Client: The target is a CinA C-terminal domain-containing protein from leotiomyceta. Its site combines a strand edge with a largely hydrophobic face formed by neighbouring helices.

Target sequence: MSTQPDHDFPPAELRPILHQISTLLKSRNETVSIAETAAGGLISSSILSTPGASSIYKGGLTLYTLPSRIAFAGWSQETISNYKGPTTEIVTGLARHVRKDLESTYTIAESGTAGPTGGATPNRKPGDVIKGEARL

Starting minibinder, 63 residues: SGRRLIIILVYKDAVIAVPADGSIEVLRSDPDDDPRTAEALLAFMSYMAREIKEILEERERQQ

The two are predicted to dock like this:
């Protein structure tokens, strides 16, 4: 049953950084929470890979879809109707919302888009460029 | 490119951004904070910004 993972996780370069974060937060009795969209859970998973992470990690939300932000991040239909993609103001708002709800010392939030996929167009015609894909 | 990736650290009255290029933009700081903790979190955020950007770029190439 023992198998080597298909990839190294967390990446070797990240491991000393994560160890330092865990050590420093533990020593200060501080905590972190995460609000992520494009990362899909990668930020939380990286932190949780550290032994003893339960003492410093207060939780995280994956907020990739606009409906999930309505359900969990305080967004409204008005927010959706005005949304033009990630901005500093929007991502700061996600971080502040999660920090308040989870009562963590720190919150890291991210938002990014991979660009629109061709899956939204019928028949996925070659050369049918989704307008937002070039703008990610 | 046209990609948008923004990663933000919030704590107390501080807001720190790491734009997609991995640079650090301090929008507000708190002088009472432990600078080692802030630096470690920012190093992590810079790494994650670059990692997520690479993942998104690879996914686009595979479409």
């Amino acid at each position: 049953m023992s198998t080597q993972p298909d990839h190294d996780f967390p990446p070797a370069e990240l491991r000393p950084i994560l160890h330092q974060i865990s050590t420093l937060l533990k020593s200060r009795n501080e905590t972190v929470s995460i609000a992520e969209t494009a990362a899909g859970g990668l930020i939380s998973s990286s932190i949780l890979s550290t032994p003893g992470a339960s003492s410093i990690y207060k939780g995280g939300l994956t907020l990739y879809t606009l409906p999930s932000r309505i359900a969990f991040a305080g967004w409204s239909q008005e927010t959706i109707s005005n949304y033009k993609g990630p901005t500093t103001e929007i991502v700061t708002g996600l971080a502040r919302h999660v920090r308040k709800d989870l009562e963590s010392t720190y919150t890291i939030a991210e938002s990014g888009t991979a660009g629109p996929t061709g899956g939204a167009t019928p028949n996925r015609k070659p050369g049918d460029v989704i307008k937002g894909e070039a703008r990610l | 490119s046209g990609r948008r990736l923004i990663i933000i650290l919030v704590y107390k009255d501080a807001v720190i951004a790491v734009p997609a290029d991995g640079s650090i933009e301090v929008l507000r700081s708190d002088p009472d904070d432990d600078p080692r903790t802030a630096e470690a979190l920012l190093a992590f955020m810079s790494y994650m910004a670059r990692e997520i950007k690479e993942i998104l770029e690879e996914r686009e190439r595979q479409q």

How do they fit together?

Consultant: The binder's first strand pairs with the target backbone from T107 to T113, while its helix lies across the target's helices. All structures and outcomes here are computed, not measured, so real binding may differ.

Client: A40, in the binder's helix, rests against target Q20. If we make A40D, do we lose affinity?

Consultant: Yes, predicted affinity falls sharply. The variant cannot be placed reliably, so its contacts are unknown. Aspartate probably brings charge and extra bulk into a close fit between helices. The start remains the incumbent, our best design so far.

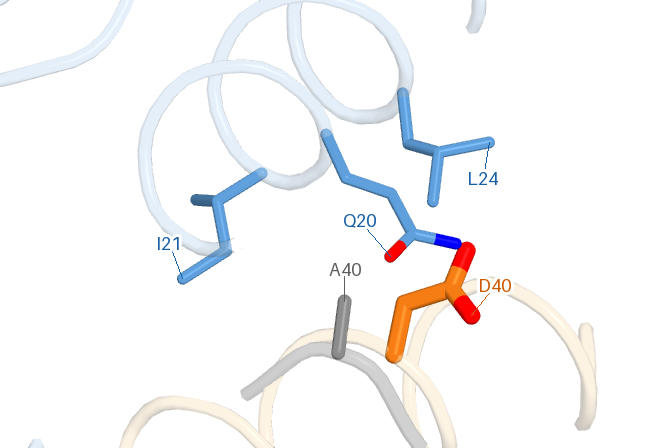
A40D laid onto the earlier design's pose, with the old side chain gray, the new one orange, and target Q20, I21 and L24 blue. These views use one predicted model apiece and draw its polar contacts as dashes; the text goes by what most predictions agree on, which may be fewer bonds.

Client: P19, in the binder's second strand, has no consistent target contact. How would you characterise the effect of P19Y?

Consultant: Favourable: predicted binding improves, and this becomes the incumbent. Y19 has no consistent contact either, but the first strand shifts: binder L5 gains target T88, V91 and S111, while binder R4 and I6 lose contacts. Replacing proline, which lacks a backbone NH, may make the sheet more regular.

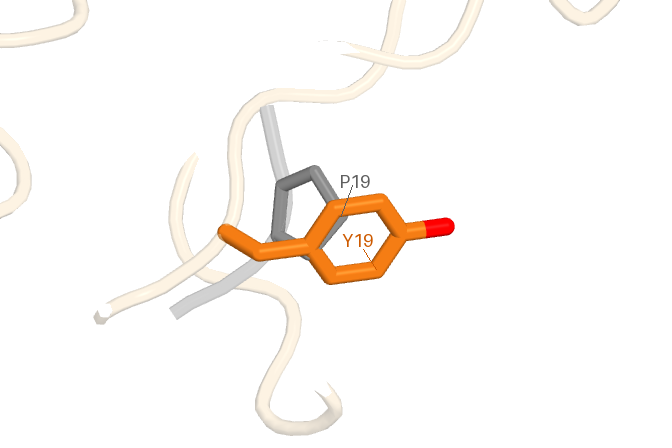
P19Y, with no target residue close enough to draw.

Client: Binder I6, in the first strand, hydrogen-bonds through its backbone to target S111. What happens to affinity with I6V?

Consultant: It holds steady in the prediction, so I6 stays. Valine keeps the backbone pairing and touches target V91 and A114. Both residues are beta-branched and suit strands, which may explain the tie.

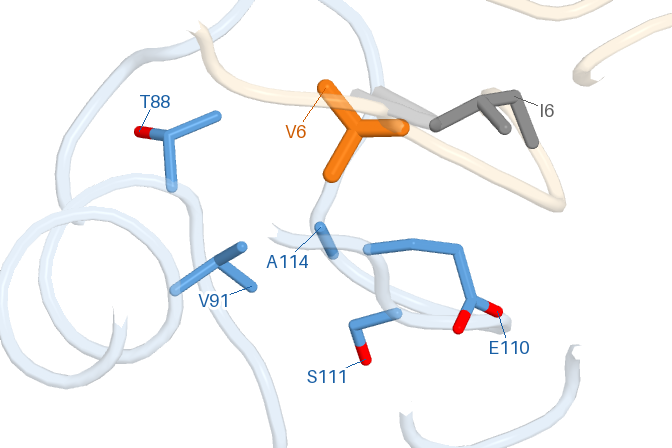
I6V beside target T88, V91, E110, S111 and A114.

Client: First-strand V10 contacts target A95 and R96 and pairs with T107, while binder loop residue K12 grazes target R99 and T105. Does V10F+K12R retain less affinity than the incumbent?

Consultant: Yes, it is predicted to retain less, and is dropped. F10 adds target T92 and R99, binder V15 loses T92, and R12 behaves like the lysine. The ring may crowd the sheet, though this pair cannot assign blame.

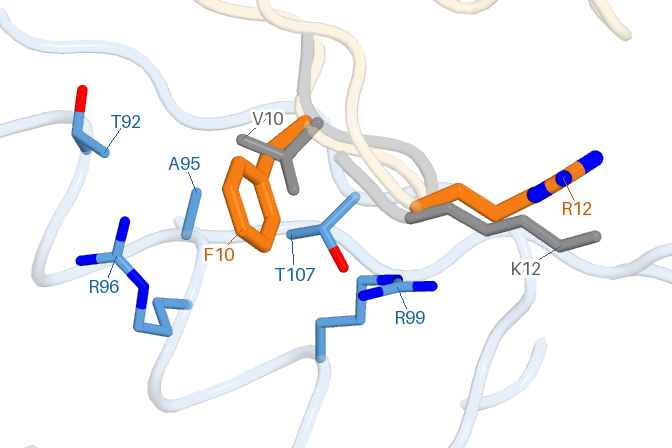
V10F+K12R with target T92, A95, R96, R99 and T107.

Client: Binder R28, in the third strand, sits near the similarly charged target R96, and helix residue E60 brushes target G115. If we make R28M+E60A, do we lose affinity?

Consultant: No, predicted affinity is kept, and the incumbent stands. M28 only skims target R96, and A60 has no lasting contact. Removing the like charge brings no net benefit, perhaps because solvent already screens it.

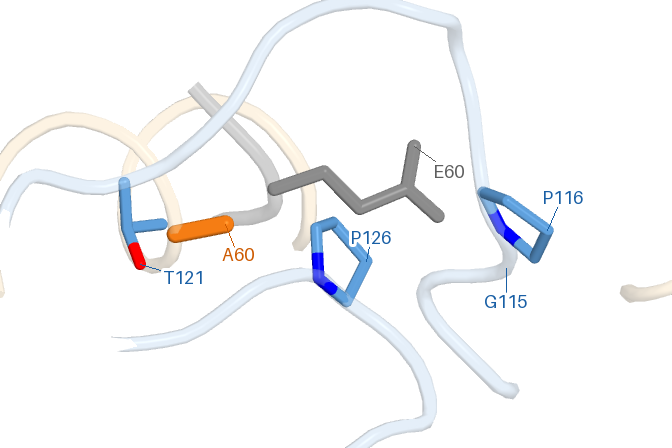
E60A with target G115, P116, T121 and P126.

Client: Helix residue L41 lies against target I21 and Y106. How would you characterise R28Q+L41F, which also removes that like charge?

Consultant: Neutral: modelled binding is unaltered, and neither substitution is kept. Q28 grazes target R96. F41 additionally reaches target L25, V32 and I108, but binder M45 loses I108, so the ring may just redistribute packing.

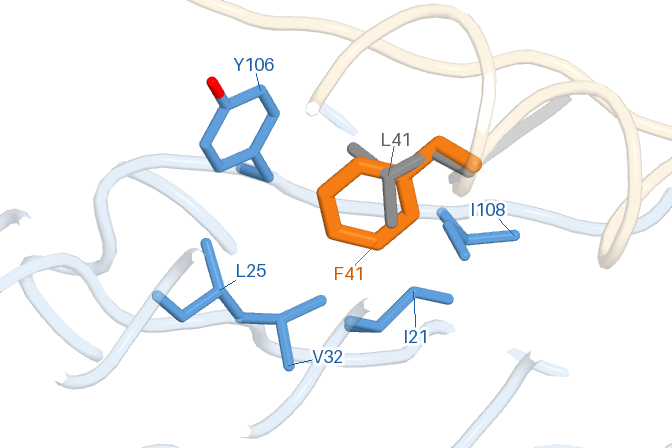
L41F among target I21, L25, V32, Y106 and I108.

Client: Binder loop residues R3 and D33 have no stable target contacts in the incumbent. What happens with R3V+D33L?

Consultant: Predicted affinity rises, giving a new incumbent. V3 lightly touches target T113, A114 and G115, and L33 brushes target Y106. Binder R4 regains its backbone bond to target T113. Uncharged side chains may settle more easily at these edges, but neither substitution can be credited alone.

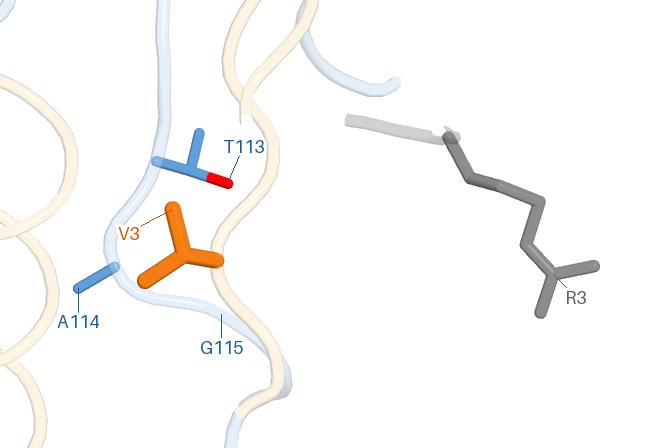
R3V, with the old binder laid onto the new pose, beside target T113, A114 and G115.

Client: R36, in the binder's helix, just reaches target L24. Does R36F retain less affinity than the incumbent?

Consultant: No, it is expected to retain about the same, so R36 stays. Phenylalanine also only skims L24, probably burying too little surface to matter.

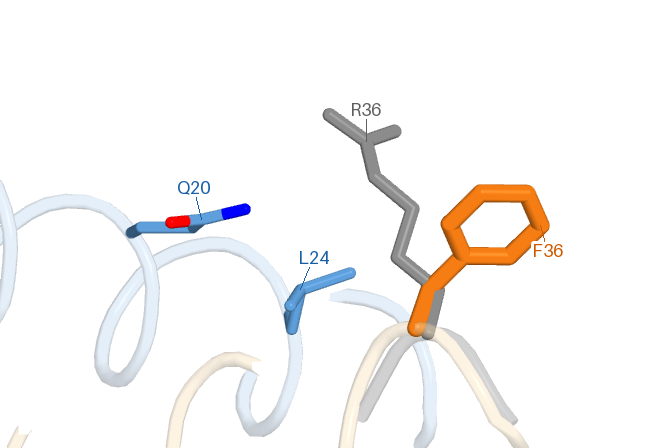
R36F near target Q20 and L24.

Client: Its neighbour T37 leans on target Y106. If we make T37S, do we lose affinity?

Consultant: No, computed affinity is kept, and so is the incumbent. Serine makes glancing contacts with target L24, L25, R28, E30 and Y106, suggesting that threonine's methyl contributes little.

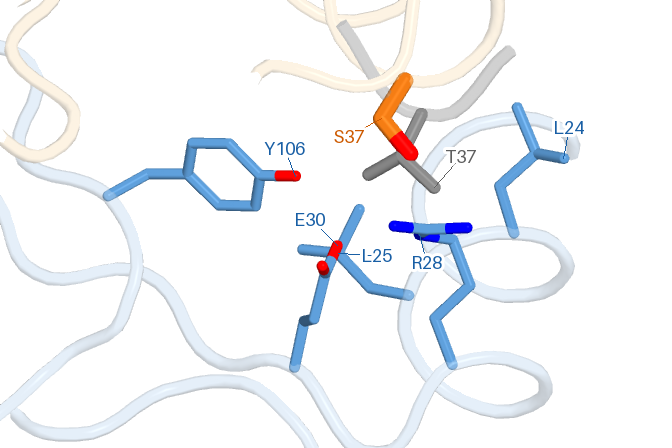
T37S with target L24, L25, R28, E30 and Y106.

Client: Binder Y47, further along the helix, covers target P11, E13 and L14. What is the effect of Y47F?

Consultant: Neutral: predicted binding is unaltered, and Y47 remains. Phenylalanine covers the same residues, so the ring seems sufficient without its hydroxyl.

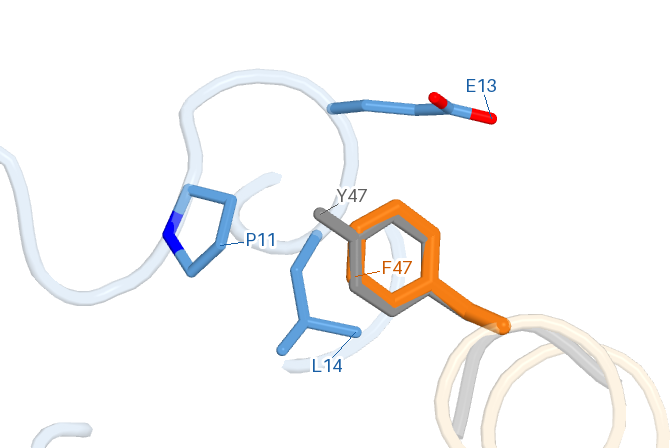
Y47F against target P11, E13 and L14.

Client: Binder E60 now rests on target A114. What happens with E60A alone?

Consultant: Modelled affinity holds steady, leaving the incumbent in place. Alanine scarcely reaches A114, so this contact near the helix end looks dispensable.

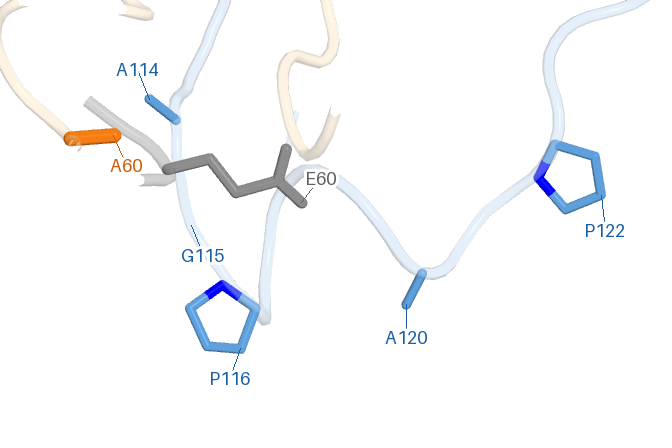
E60A with target A114, G115, P116, A120 and P122.

Client: A43, in the binder's helix, meets target I17. Does A43Y retain less affinity?

Consultant: No, it retains about the same in the prediction, and is not adopted. Tyrosine still meets only I17, so its extra bulk probably points toward solvent.

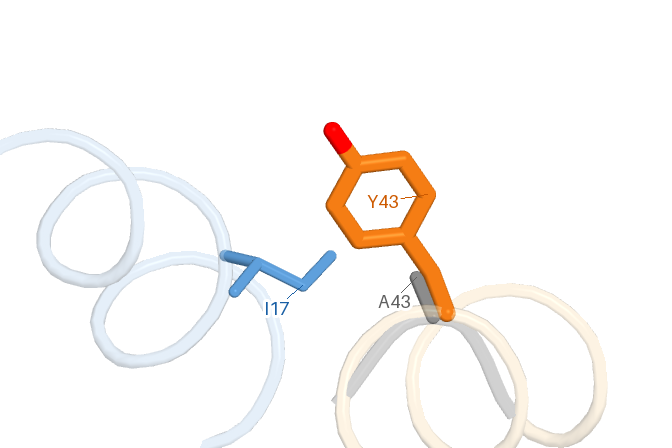
A43Y beside target I17.

Client: Binder L33 brushes target Y106, while R61, at the binder's helix end, has no regular partner. If we make L33S+R61K, do we lose affinity?

Consultant: Yes, predicted affinity falls, and the pair is dropped. S33 touches target L136 and hydrogen-bonds to its backbone, while K61 stays unengaged. These contacts don't explain the loss. A preference for leucine at 33 would fit both this and R3V+D33L, though neither design isolates it.

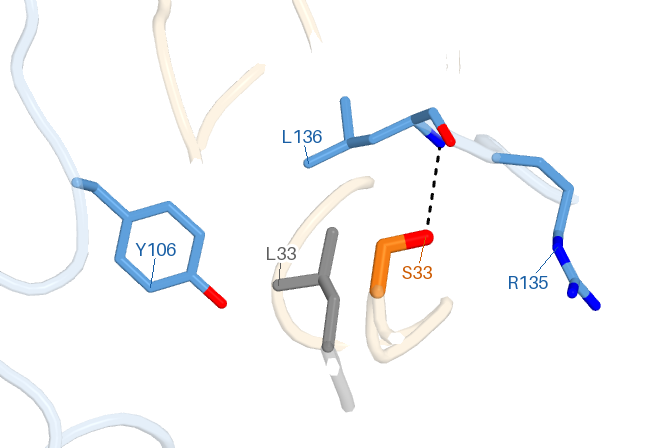
L33S with target Y106, R135 and L136.

Client: Binder loop residue G2 grazes target A114 and G115, and third-strand L27 contacts target T88. How would you characterise G2V+L27I?

Consultant: Neutral: computed binding is unaltered, and neither is carried forward. V2 forms a backbone bond with target G115 and touches G118, while I27 keeps target T88. The chain end may be too mobile for extra pairing to pay off.

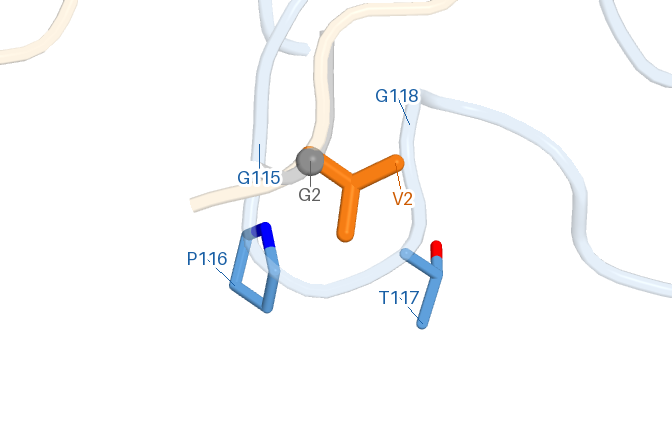
G2V alongside target G115, P116, T117 and G118.

Client: Binder R4, in the first strand, pairs with the backbone of target T113. What happens with R4E?

Consultant: Predicted affinity holds steady, and R4 stays. Glutamate preserves the bond and also leans on T113. Tolerance of a reversed charge suggests that the backbone matters most here.

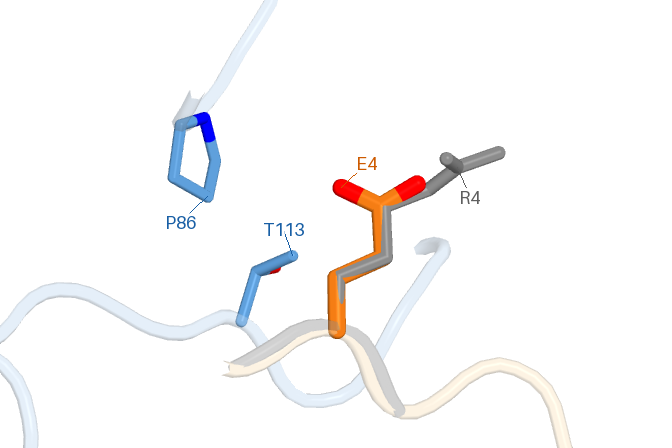
R4E near target P86 and T113.

Client: In the binder's helix, R36 skims target L24 and R50 forms a salt bridge with target E13. Does R36M+R50P retain less affinity?

Consultant: No, it is predicted to retain about the same, and the incumbent stands. M36 settles against L24, while P50 loses the bridge. Proline usually strains a helix, so either the cost is small here or methionine offsets it.

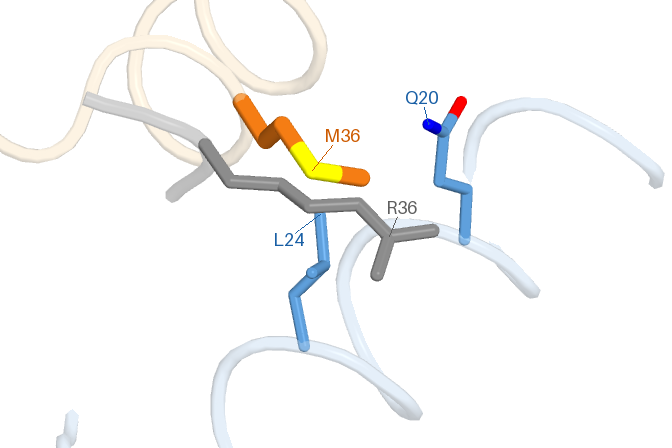
R36M near target Q20 and L24.

Client: Binder V3 lightly touches target T113 to G115, and binder L41 contacts target I21 and Y106. If we make V3I+L41F, do we lose affinity?

Consultant: No, modelled affinity is kept, without displacing the incumbent. I3 rests on target A114, and F41 again adds target L25, V32 and I108. The smaller residues may already fill these places adequately.

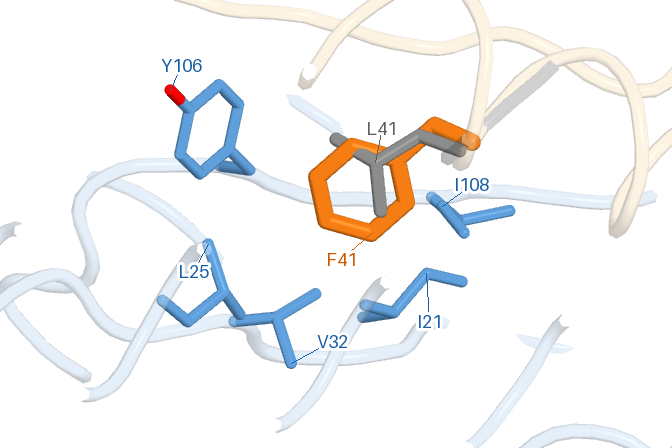
L41F with target I21, L25, V32, Y106 and I108.

Client: Binder K12 now hydrogen-bonds through its backbone to target R96. What is the effect of K12R alone?

Consultant: Neutral: predicted binding is unaltered, and K12 stays. Arginine keeps the charge and the bond. That points to V10F as the likely problem in V10F+K12R, although the incumbent has since changed.

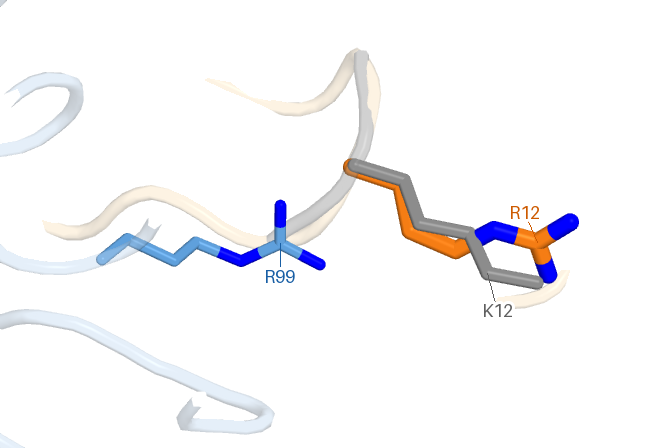
K12R beside target R99.

Client: Which design ranks best overall?

Consultant: The one carrying R3V+P19Y+D33L, whose predicted binding is far better than the start's, with a confidently modelled interface.

Its sequence: SGVRLIIILVYKDAVIAVYADGSIEVLRSDPDLDPRTAEALLAFMSYMAREIKEILEERERQQ

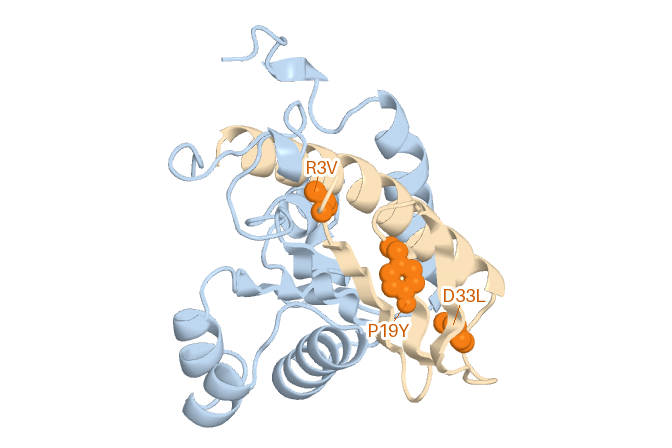
The final complex, target pale blue and binder pale orange, with side chains that differ from the start as orange spheres.

Client: So what does this target want from a binder?

Consultant: The predictions favour a strand whose positions 4, 6, 8 and 10 pair with the backbone of target T113, S111, A109 and T107. Position 4 accepts either charge, while beta-branched hydrophobic residues at 6, 8 and 10 cover the target helix around V91 and A95. Tyrosine is preferred to proline at binder position 19, and in the final model it touches target T88.

The binder's helix supplies a hydrophobic face through L41, F44, M45, Y47, M48, I52 and L56. F44 nestles among target L14, L18, I21, I43, I47 and I108, though no substitution tests it. Position 41 takes leucine or phenylalanine, and 47 tyrosine or phenylalanine. Hydrophobic residues at loop positions 3 and 33 are favoured as a pair.

The predictions argue most strongly against aspartate in place of the small A40, and more tentatively against a bulky ring at 10 or a polar residue at 33. Extra contacts elsewhere around the rim generally leave expected affinity unchanged.